# Editing a helical minibinder against the glycine cleavage system H protein of Ciona

A lone tyrosine is the only aromatic residue in the site studied here on the Ciona glycine cleavage system H protein. It lies on a strand, in a surface made mostly of acidic and aliphatic side chains. All structures and binding outcomes below were predicted computationally, and none was measured experimentally.

Target sequence: MASARLVNAVASKAFKSIQYSRVGFLSISQSNGLLKSFKPHCRRIHTTQLLSDKLFTKDHEWVSIENGVATFGITDYAQEKLGEVVYCELPEVGVECDKDDVIAVVESVKAASDIFAPVSGEVTKANESLVTSPGLINASPEDSAWIAKIKMSNDSDTDGLLNESDYKKLIVSLE

Starting binder, 66 residues forming two helices: DLIALLYRLMKSYFRMYLKFKKKAKKAKKRGGENSKKYKFYERLAEIAFRLARIVQLLYFKAKRAQ

Structure prediction before any mutation:
Amino acid sequence: MASARLVNAVASKAFKSIQYSRVGFLSISQSNGLLKSFKPHCRRIHTTQLLSDKLFTKDHEWVSIENGVATFGITDYAQEKLGEVVYCELPEVGVECDKDDVIAVVESVKAASDIFAPVSGEVTKANESLVTSPGLINASPEDSAWIAKIKMSNDSDTDGLLNESDYKKLIVSLE
Amino acid sequence: DLIALLYRLMKSYFRMYLKFKKKAKKAKKRGGENSKKYKFYERLAEIAFRLARIVQLLYFKAKRAQ
């Protein structure tokens, strides 16, 4: 299965899913060159949100963890492969999830994609802007279009996550 | 009220989707992706998702008419 989790889309068996899985995988790094800003050096990089280290899953979710709360969404690579997003189903606040359970769905004009919880815990917030403006996932996938926040129940859930370098290697290998 | 009802119904179908996806995952782990139970739960999940999408369209139409 493409990301092993796209199999649930009925339309993915159709002609579209073949096209979806084959399209250029190479757009992933276009915004990447900006992350390592070498201009400021200034004092401490405290406004760290630009520079905060993200972790990644093999299913193309990014995760940012602060104070035991994981914020996650889909990567720029994932939104590029999905195409124009027209629908997003968010988790309900207060529900508990296990790592790797389906927790949300994003649907584009091409296909629907399950989004998997990157960590176990309780959903504390969901980005309701995505209900009214799902295209934000295409415009700002790794910033404004965060999907949910999970209060982690198990700190070791991060042990299997990829750093940015390893995620980039993964994407290149998918050619 | 209709908008609130549609929202609850949409979420109810999505909860069913999640439940069936979890059952399918368990069945796949036990019997592989060709197992009868895996295919059954995946089919139920697809139906639940389709219903959630239909209700979601109605919800947005009702909300825009407001």
């Amino acid at each position: 299965m493409a990301s092993a989790r796209l199999v649930n889309a009925v339309a993915s068996k159709a002609f579209k899913s073949i096209q979806y899985s084959r399209v250029g995988f190479l757009s992933i790094s276009q915004s990447n060159g900006l992350l390592k800003s070498f201009k400021p050096h200034c004092r401490r990089i405290h406004t760290t949100q630009l520079l905060s280290d993200k972790l990644f899953t093999k299913d193309h979710e990014w995760v940012s963890i602060e104070n035991g709360v994981a914020t996650f969404g889909i990567t720029d690579y994932a939104q590029e492969k999905l195409g124009e997003v027209v629908y997003c189903e968010l988790p309900e606040v207060g529900v508990e999830c296990d790592k790797d359970d389906v927790i949300a769905v994003v649907e584009s004009v091409k296909a629907a994609s399950d989004i998997f919880a990157p960590v176990s815990g309780e959903v504390t917030k969901a980005n309701e802007s995505l209900v009214t403006s799902p295209g934000l996932i295409n415009a700002s996938p790794e910033d404004s279009a965060w999907i949910a926040k999970i209060k982690m129940s198990n700190d070791s859930d991060t042990d299997g996550l990829l750093n940015e370098s390893d995620y980039k290697k993964l994407i290149v290998s998918l050619e | 009220d209709l908008i609130a009802l549609l929202y609850r119904l949409m979420k109810s179908y999505f909860r069913m989707y999640l439940k069936f996806k979890k059952k399918a995952k368990k069945a796949k782990k036990r019997g592989g992706e060709n197992s009868k139970k895996y295919k059954f739960y995946e089919r139920l999940a697809e139906i639940a998702f389709r219903l959630a999408r239909i209700v979601q369209l109605l919800y947005f139409k009702a909300k825009r008419a407001q």

## Round 1: K21R and F60L

Binder Lys21, in helix 1, lay against target Val102 and formed a salt bridge with Asp114. Phe60, in helix 2, rested on target Val131. After K21R and F60L, the predicted affinity was lower. The variant could not be placed reliably on the target, and the loss could not be assigned to either edit.

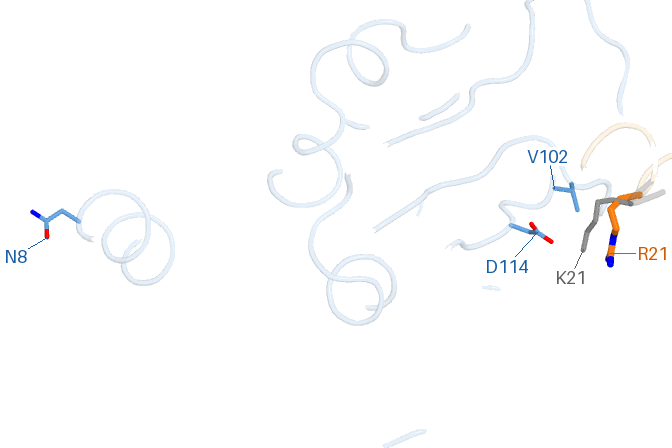
K21R beside target Val102 and Asp114, with the old side chain gray, the new one orange and target residues blue. Dashes in these pictures mark polar contacts in a single prediction; the description keeps to bonds found in a majority of the models.

## Round 2: L57F

The binder was changed by L57F, at a helix 2 leucine with no stable target contact. What followed for predicted binding was impairment. No dependable pose emerged, and the contacts offered no explanation.

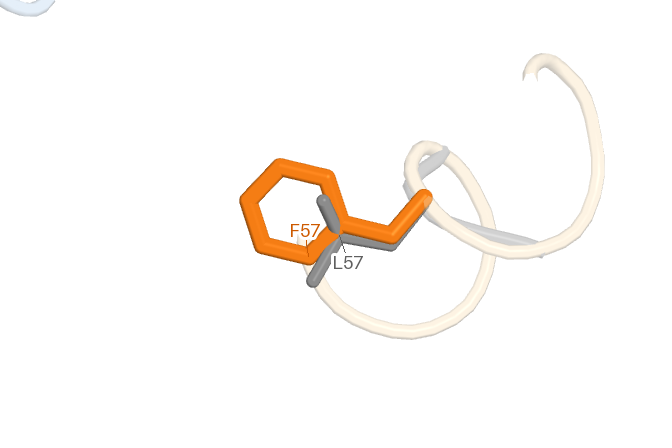
L57F laid onto the earlier pose, with no target residue close enough to draw.

## Round 3: F60W

F60W enlarged the binder ring that rested on target Val131. The change seemed to hurt predicted binding. The pose became uncertain, perhaps because the bulkier indole fitted poorly there.

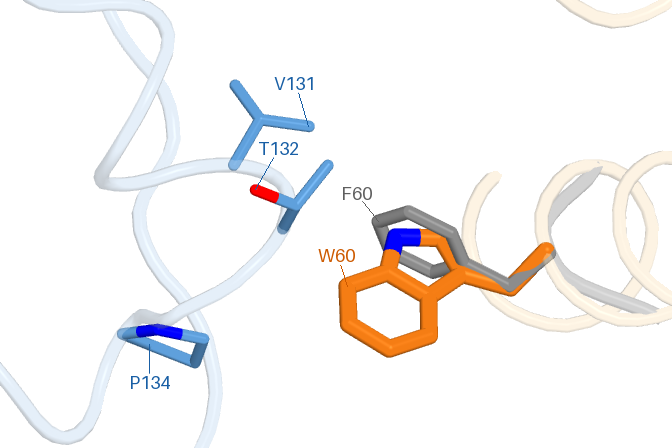
F60W laid onto the earlier pose, near target Val131, Thr132 and Pro134.

## Round 4: K11F, F14L, K28W and E42H

In helix 1, binder Lys11 paired with target Glu89, hydrogen-bonded to the Leu90 backbone and touched Glu92. Binder Phe14 covered target Glu89, Ala104 and Val105, while Lys28 and Glu42 made no lasting contact. Introduced together, K11F, F14L, K28W and E42H gave a compromised predicted affinity. No trustworthy pose was found. Losing the lysine's charge or the phenyl ring was a plausible cause, but neither was tested alone.

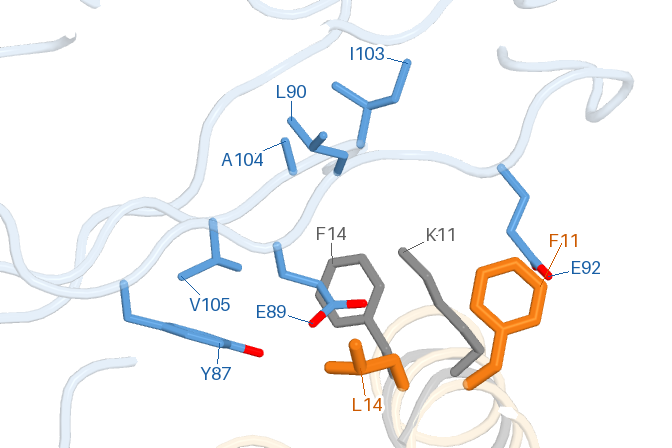
F14L and K11F laid onto the earlier pose, near target Glu89, Leu90, Glu92, Ala104 and Val105.

## Round 5: E42Y

Binder Glu42, in helix 2, had no regular partner on the target. After E42Y, the computed affinity fell. The binding geometry was unresolved, and no lost contact of Glu42 could account for this.

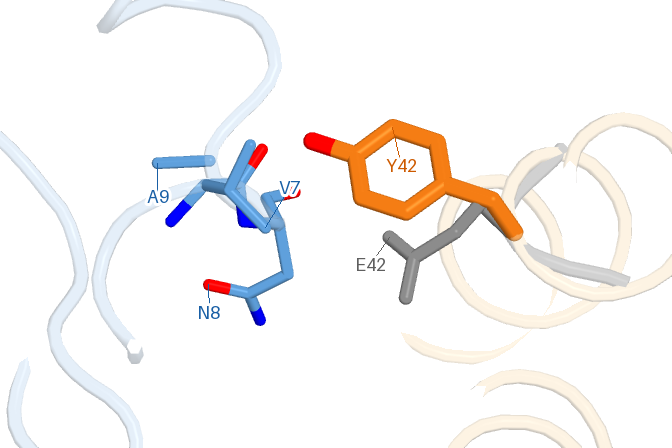
E42Y laid onto the earlier pose, near target Val7, Asn8 and Ala9.

## Round 6: Y17E

The binder was changed by Y17E, at a helix 1 tyrosine that lay on target Val105 and hydrogen-bonded to Asp114. Predicted binding was impaired, and the complex could not be modelled with confidence. Glutamate probably gave up the ring's packing while bringing a negative charge toward the target's aspartate.

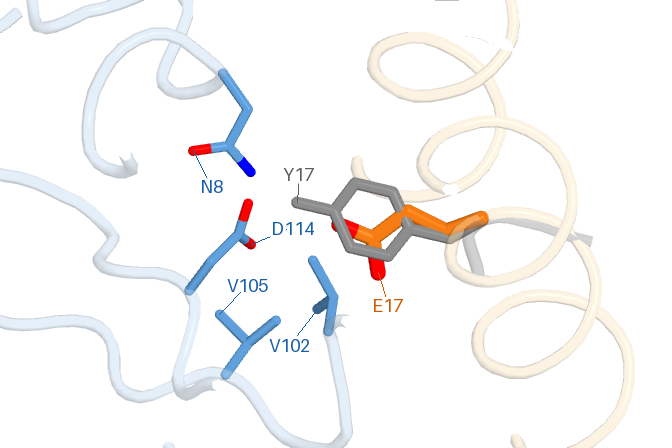
Y17E laid onto the earlier pose, near target Val102, Val105 and Asp114.

## Round 7: A52H

A52H replaced a small helix 2 residue that had no consistent target contact. The change seemed to help predicted binding greatly, and the variant became the best design so far.

His52 hydrogen-bonded to target Glu89, and the pose shifted. Binder Gln56 gained a hydrogen bond to target Tyr87, and binder Lys25 settled against Asp100. Binder Lys11 and Lys25 lost their bonds to the backbones of target Leu90 and Asp100, respectively, and Phe60 left target Val131. Histidine probably supplied reach and a polar group that alanine lacked, seating helix 2 against the strand bearing Tyr87 and Glu89.

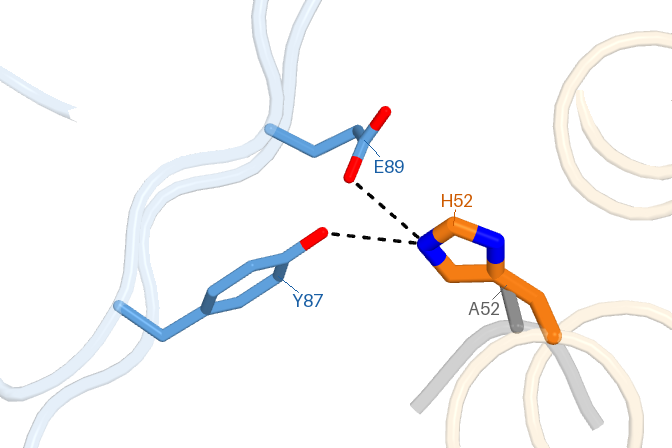
A52H beside target Tyr87 and Glu89.

## Round 8: F14H and K25H

Binder Phe14 now lay on target Glu89 and Val105. Binder Lys25 bonded to the target's Lys99 backbone, touched Asp100 and paired with Asp101. Introduced into the binder, F14H and K25H gave a severely compromised predicted affinity. No reliable pose remained. Histidine is more polar than phenylalanine and, unlike lysine, mostly uncharged, so either edit could have been responsible.

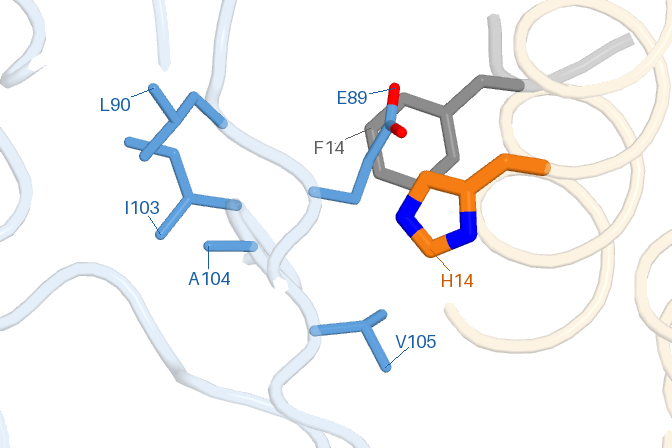
F14H beside target Glu89, Ile103, Ala104 and Val105.

## Round 9: K28E and E33A

Neither binder Lys28, in helix 1, nor Glu33, in the connecting loop, held onto the target. After K28E and E33A, the modelled affinity was lower. The new residues also stayed clear, but the pose moved, separating binder Leu18 from target Ile103 and Lys25 from target Asp100. A negative charge on the helix facing the target's acidic loop may have contributed, although K28E was not isolated.

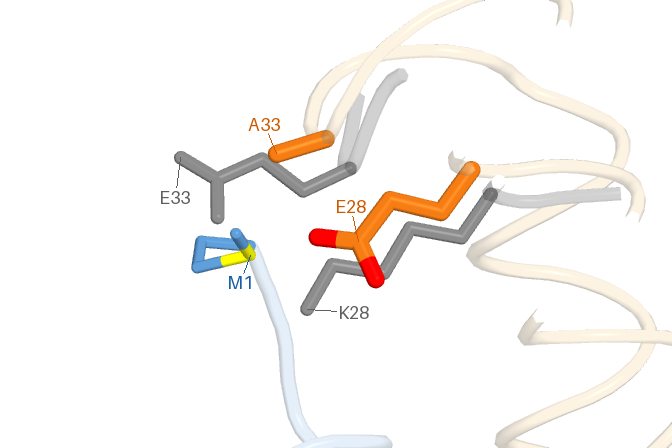
E33A and K28E, with target Met1.

## Round 10: K25R, F49Y, Q56H and L57F

Binder Lys25 engaged the target loop from Lys99 to Asp101. In helix 2, Phe49 rested on target Val105, Gln56 packed against and hydrogen-bonded to target Tyr87, and Leu57 had no stable partner. The binder was changed by K25R, F49Y, Q56H and L57F. What followed for predicted binding was enhancement, and all four edits were carried forward.

Arg25 kept the contacts with target Asp100 and Asp101 but not the backbone bond. Tyr49 stayed on Val105 while touching and hydrogen-bonding to target Glu107. His56 preserved the interactions with Tyr87, and Phe57 stayed off the target. The added hydroxyl was a plausible source of the gain, but no edit could be credited individually. L57F, unfavorable alone in round 2, was at least tolerated in this setting.

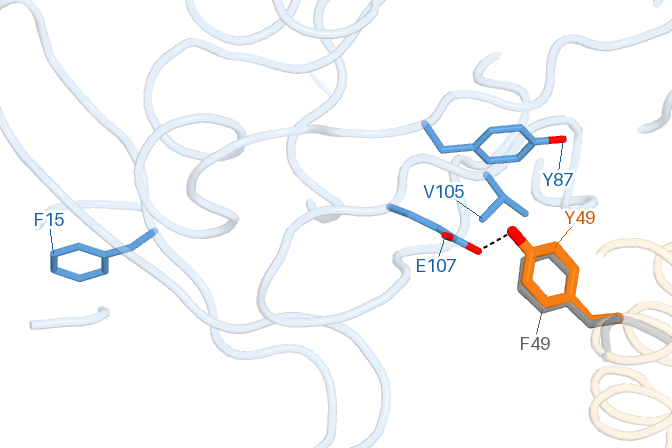
F49Y beside target Tyr87, Val105 and Glu107.

## Round 11: M10Y and M16D

M10Y and M16D replaced helix 1 methionines that lacked persistent target contacts. The change seemed to help predicted binding, and both edits were kept.

Tyr10 only grazed target Glu89, and Asp16 had no steady partner. As the pose shifted, binder Phe14 regained target Ala104. Binder Tyr49 lost its packing on Glu107, and the hydrogen bonds from His52 to Glu89 and His56 to Tyr87 disappeared. These mixed changes did not clearly explain the gain.

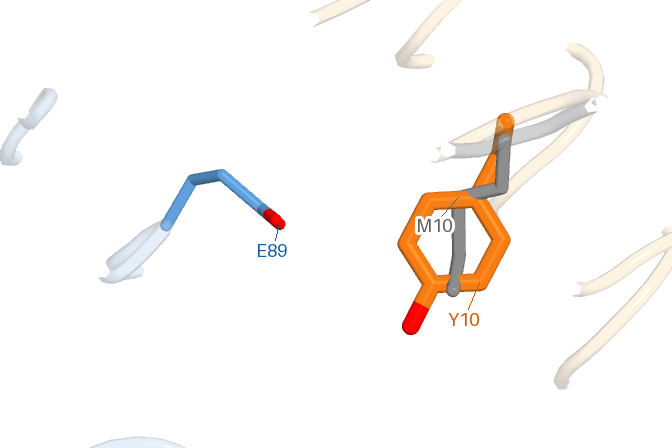
M10Y beside target Glu89, with the old binder laid onto the new pose.

## Round 12: Y49H

Binder Tyr49 lay on target Val105 and hydrogen-bonded to Glu107. Introduced into the binder, Y49H gave a badly compromised predicted affinity. The pose moved, and His49 merely brushed Val105, with no bond to Glu107. Phenylalanine and tyrosine had both packed on that valine, suggesting that imidazole was too small or too polar, as well as too short to replace the hydroxyl.

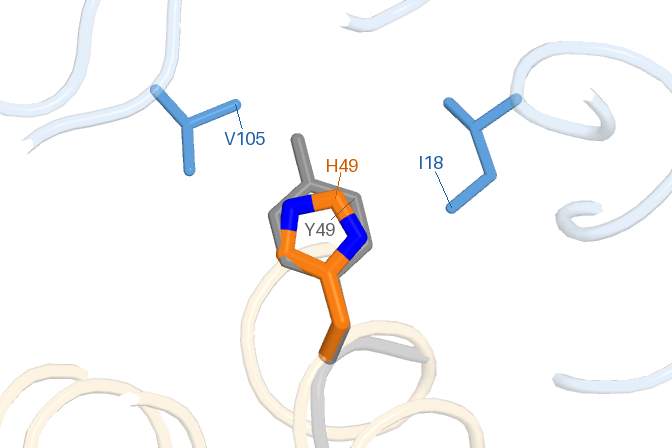
Y49H near target Ile18 and Val105, with the old binder laid onto the new pose.

## Round 13: K37A and I54M

Binder Lys37 and Ile54, both in helix 2, made no sustained target contact. After K37A and I54M, the predicted affinity was about the same, and the edits were not kept. Although the pose shifted, neither replacement engaged the target, which probably explained the neutral result.

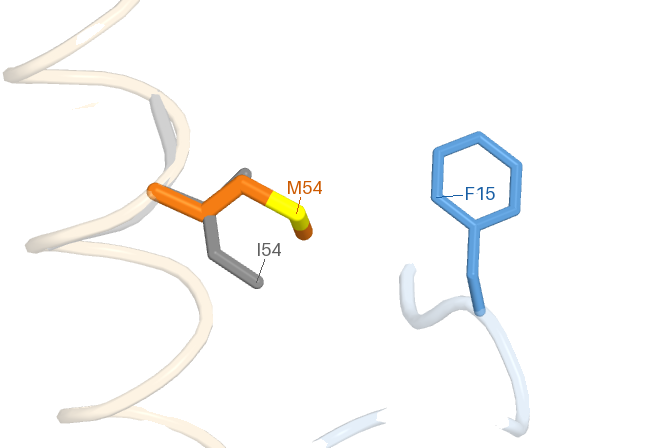
I54M near target Phe15, with the old binder laid onto the new pose.

## Round 14: R50I

The binder was changed by R50I, at a helix 2 arginine with no fixed target partner. Essentially no net effect on predicted binding followed, and the edit was dropped. In a shifted pose, Ile50 touched target Ala11 and Ala14, outside the main site, and binder His52 recovered its bond to Glu89. These contacts apparently added little overall.

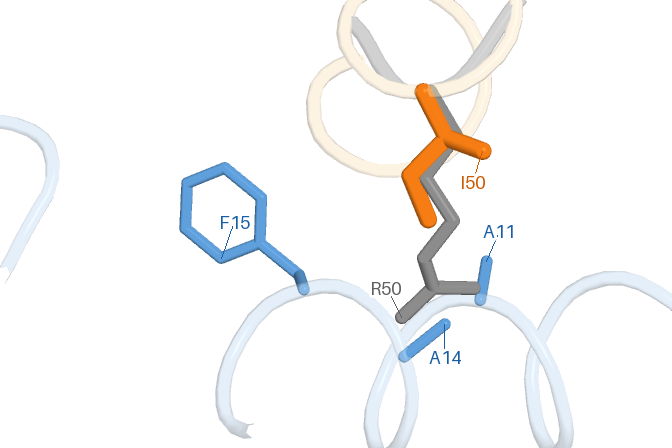
R50I near target Ala11, Ala14 and Phe15, with the old binder laid onto the new pose.

## Round 15: R50M

R50M replaced the same unengaged binder arginine. The change seemed to do little or nothing to predicted binding and was not retained. The pose shifted, and Met50 found no lasting contact. Similar results with arginine, isoleucine and methionine suggested a permissive position.

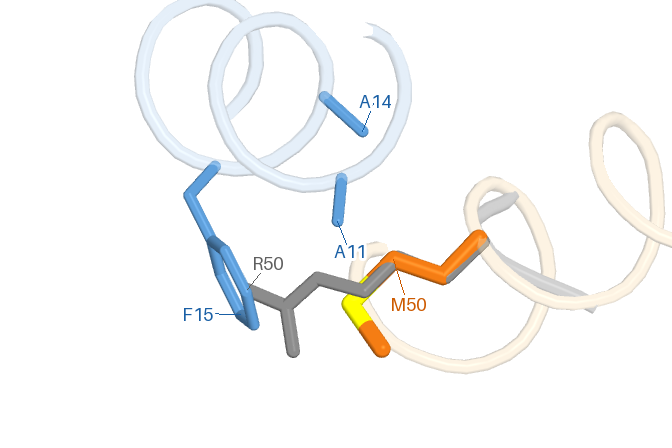
R50M near target Ala11, Ala14 and Phe15, with the old binder laid onto the new pose.

## The final design

The best design overall came from round 11 and carried M10Y, M16D, K25R, F49Y, A52H, Q56H and L57F. It was predicted to bind far better than the starting design, with a confidently modelled interface.

Final sequence: DLIALLYRLYKSYFRDYLKFKKKARKAKKRGGENSKKYKFYERLAEIAYRLHRIVHFLYFKAKRAQ

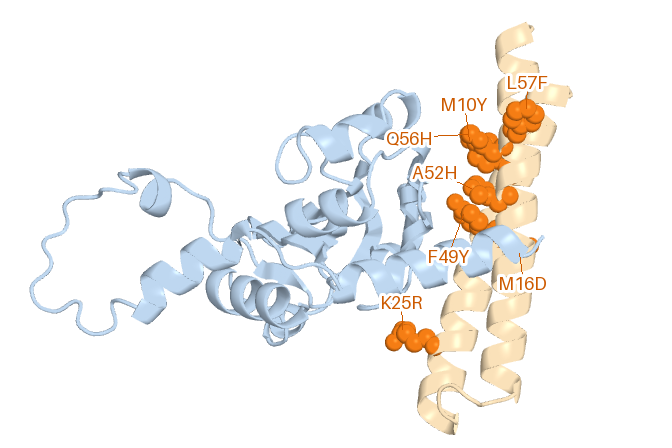
The final complex, with the target pale blue, the binder pale orange and side chains differing from the start as orange spheres.

## What the target wants from a binder

The predictions favored a hydrophobic center with six-membered aromatic rings around target Val105. Binder Phe14, Tyr17 and Tyr49 met that valine, and the tyrosine hydroxyls of positions 17 and 49 reached target Asp114 and Glu107, respectively. Binder Leu18 extended the patch over target Val102 and Ile103.

The favored designs surrounded this center with positive charges facing the target's acids. Binder Lys11 paired with Glu89, Arg15 with Glu92, Lys21 with Asp114, Lys22 with Asp98 and Asp101, Arg25 with Asp101, and Arg53 with Glu107.

Beside target Tyr87, the predictions favored polar side chains that could also pack. Histidine at binder position 52 gave the largest predicted gain, and in the final model it hydrogen-bonded to Tyr87 and lay against Glu89. Binder Arg53 and His56 also rested on the tyrosine.

The clearest edits to avoid were glutamate at binder position 17 and histidine at 49. E42Y, F60W and L57F each lowered the predicted affinity of the starting design, although L57F was later tolerated. Replacing Phe14, removing the charge at 11 or 25, and making 28 acidic were disfavored too, but only in combination with other edits.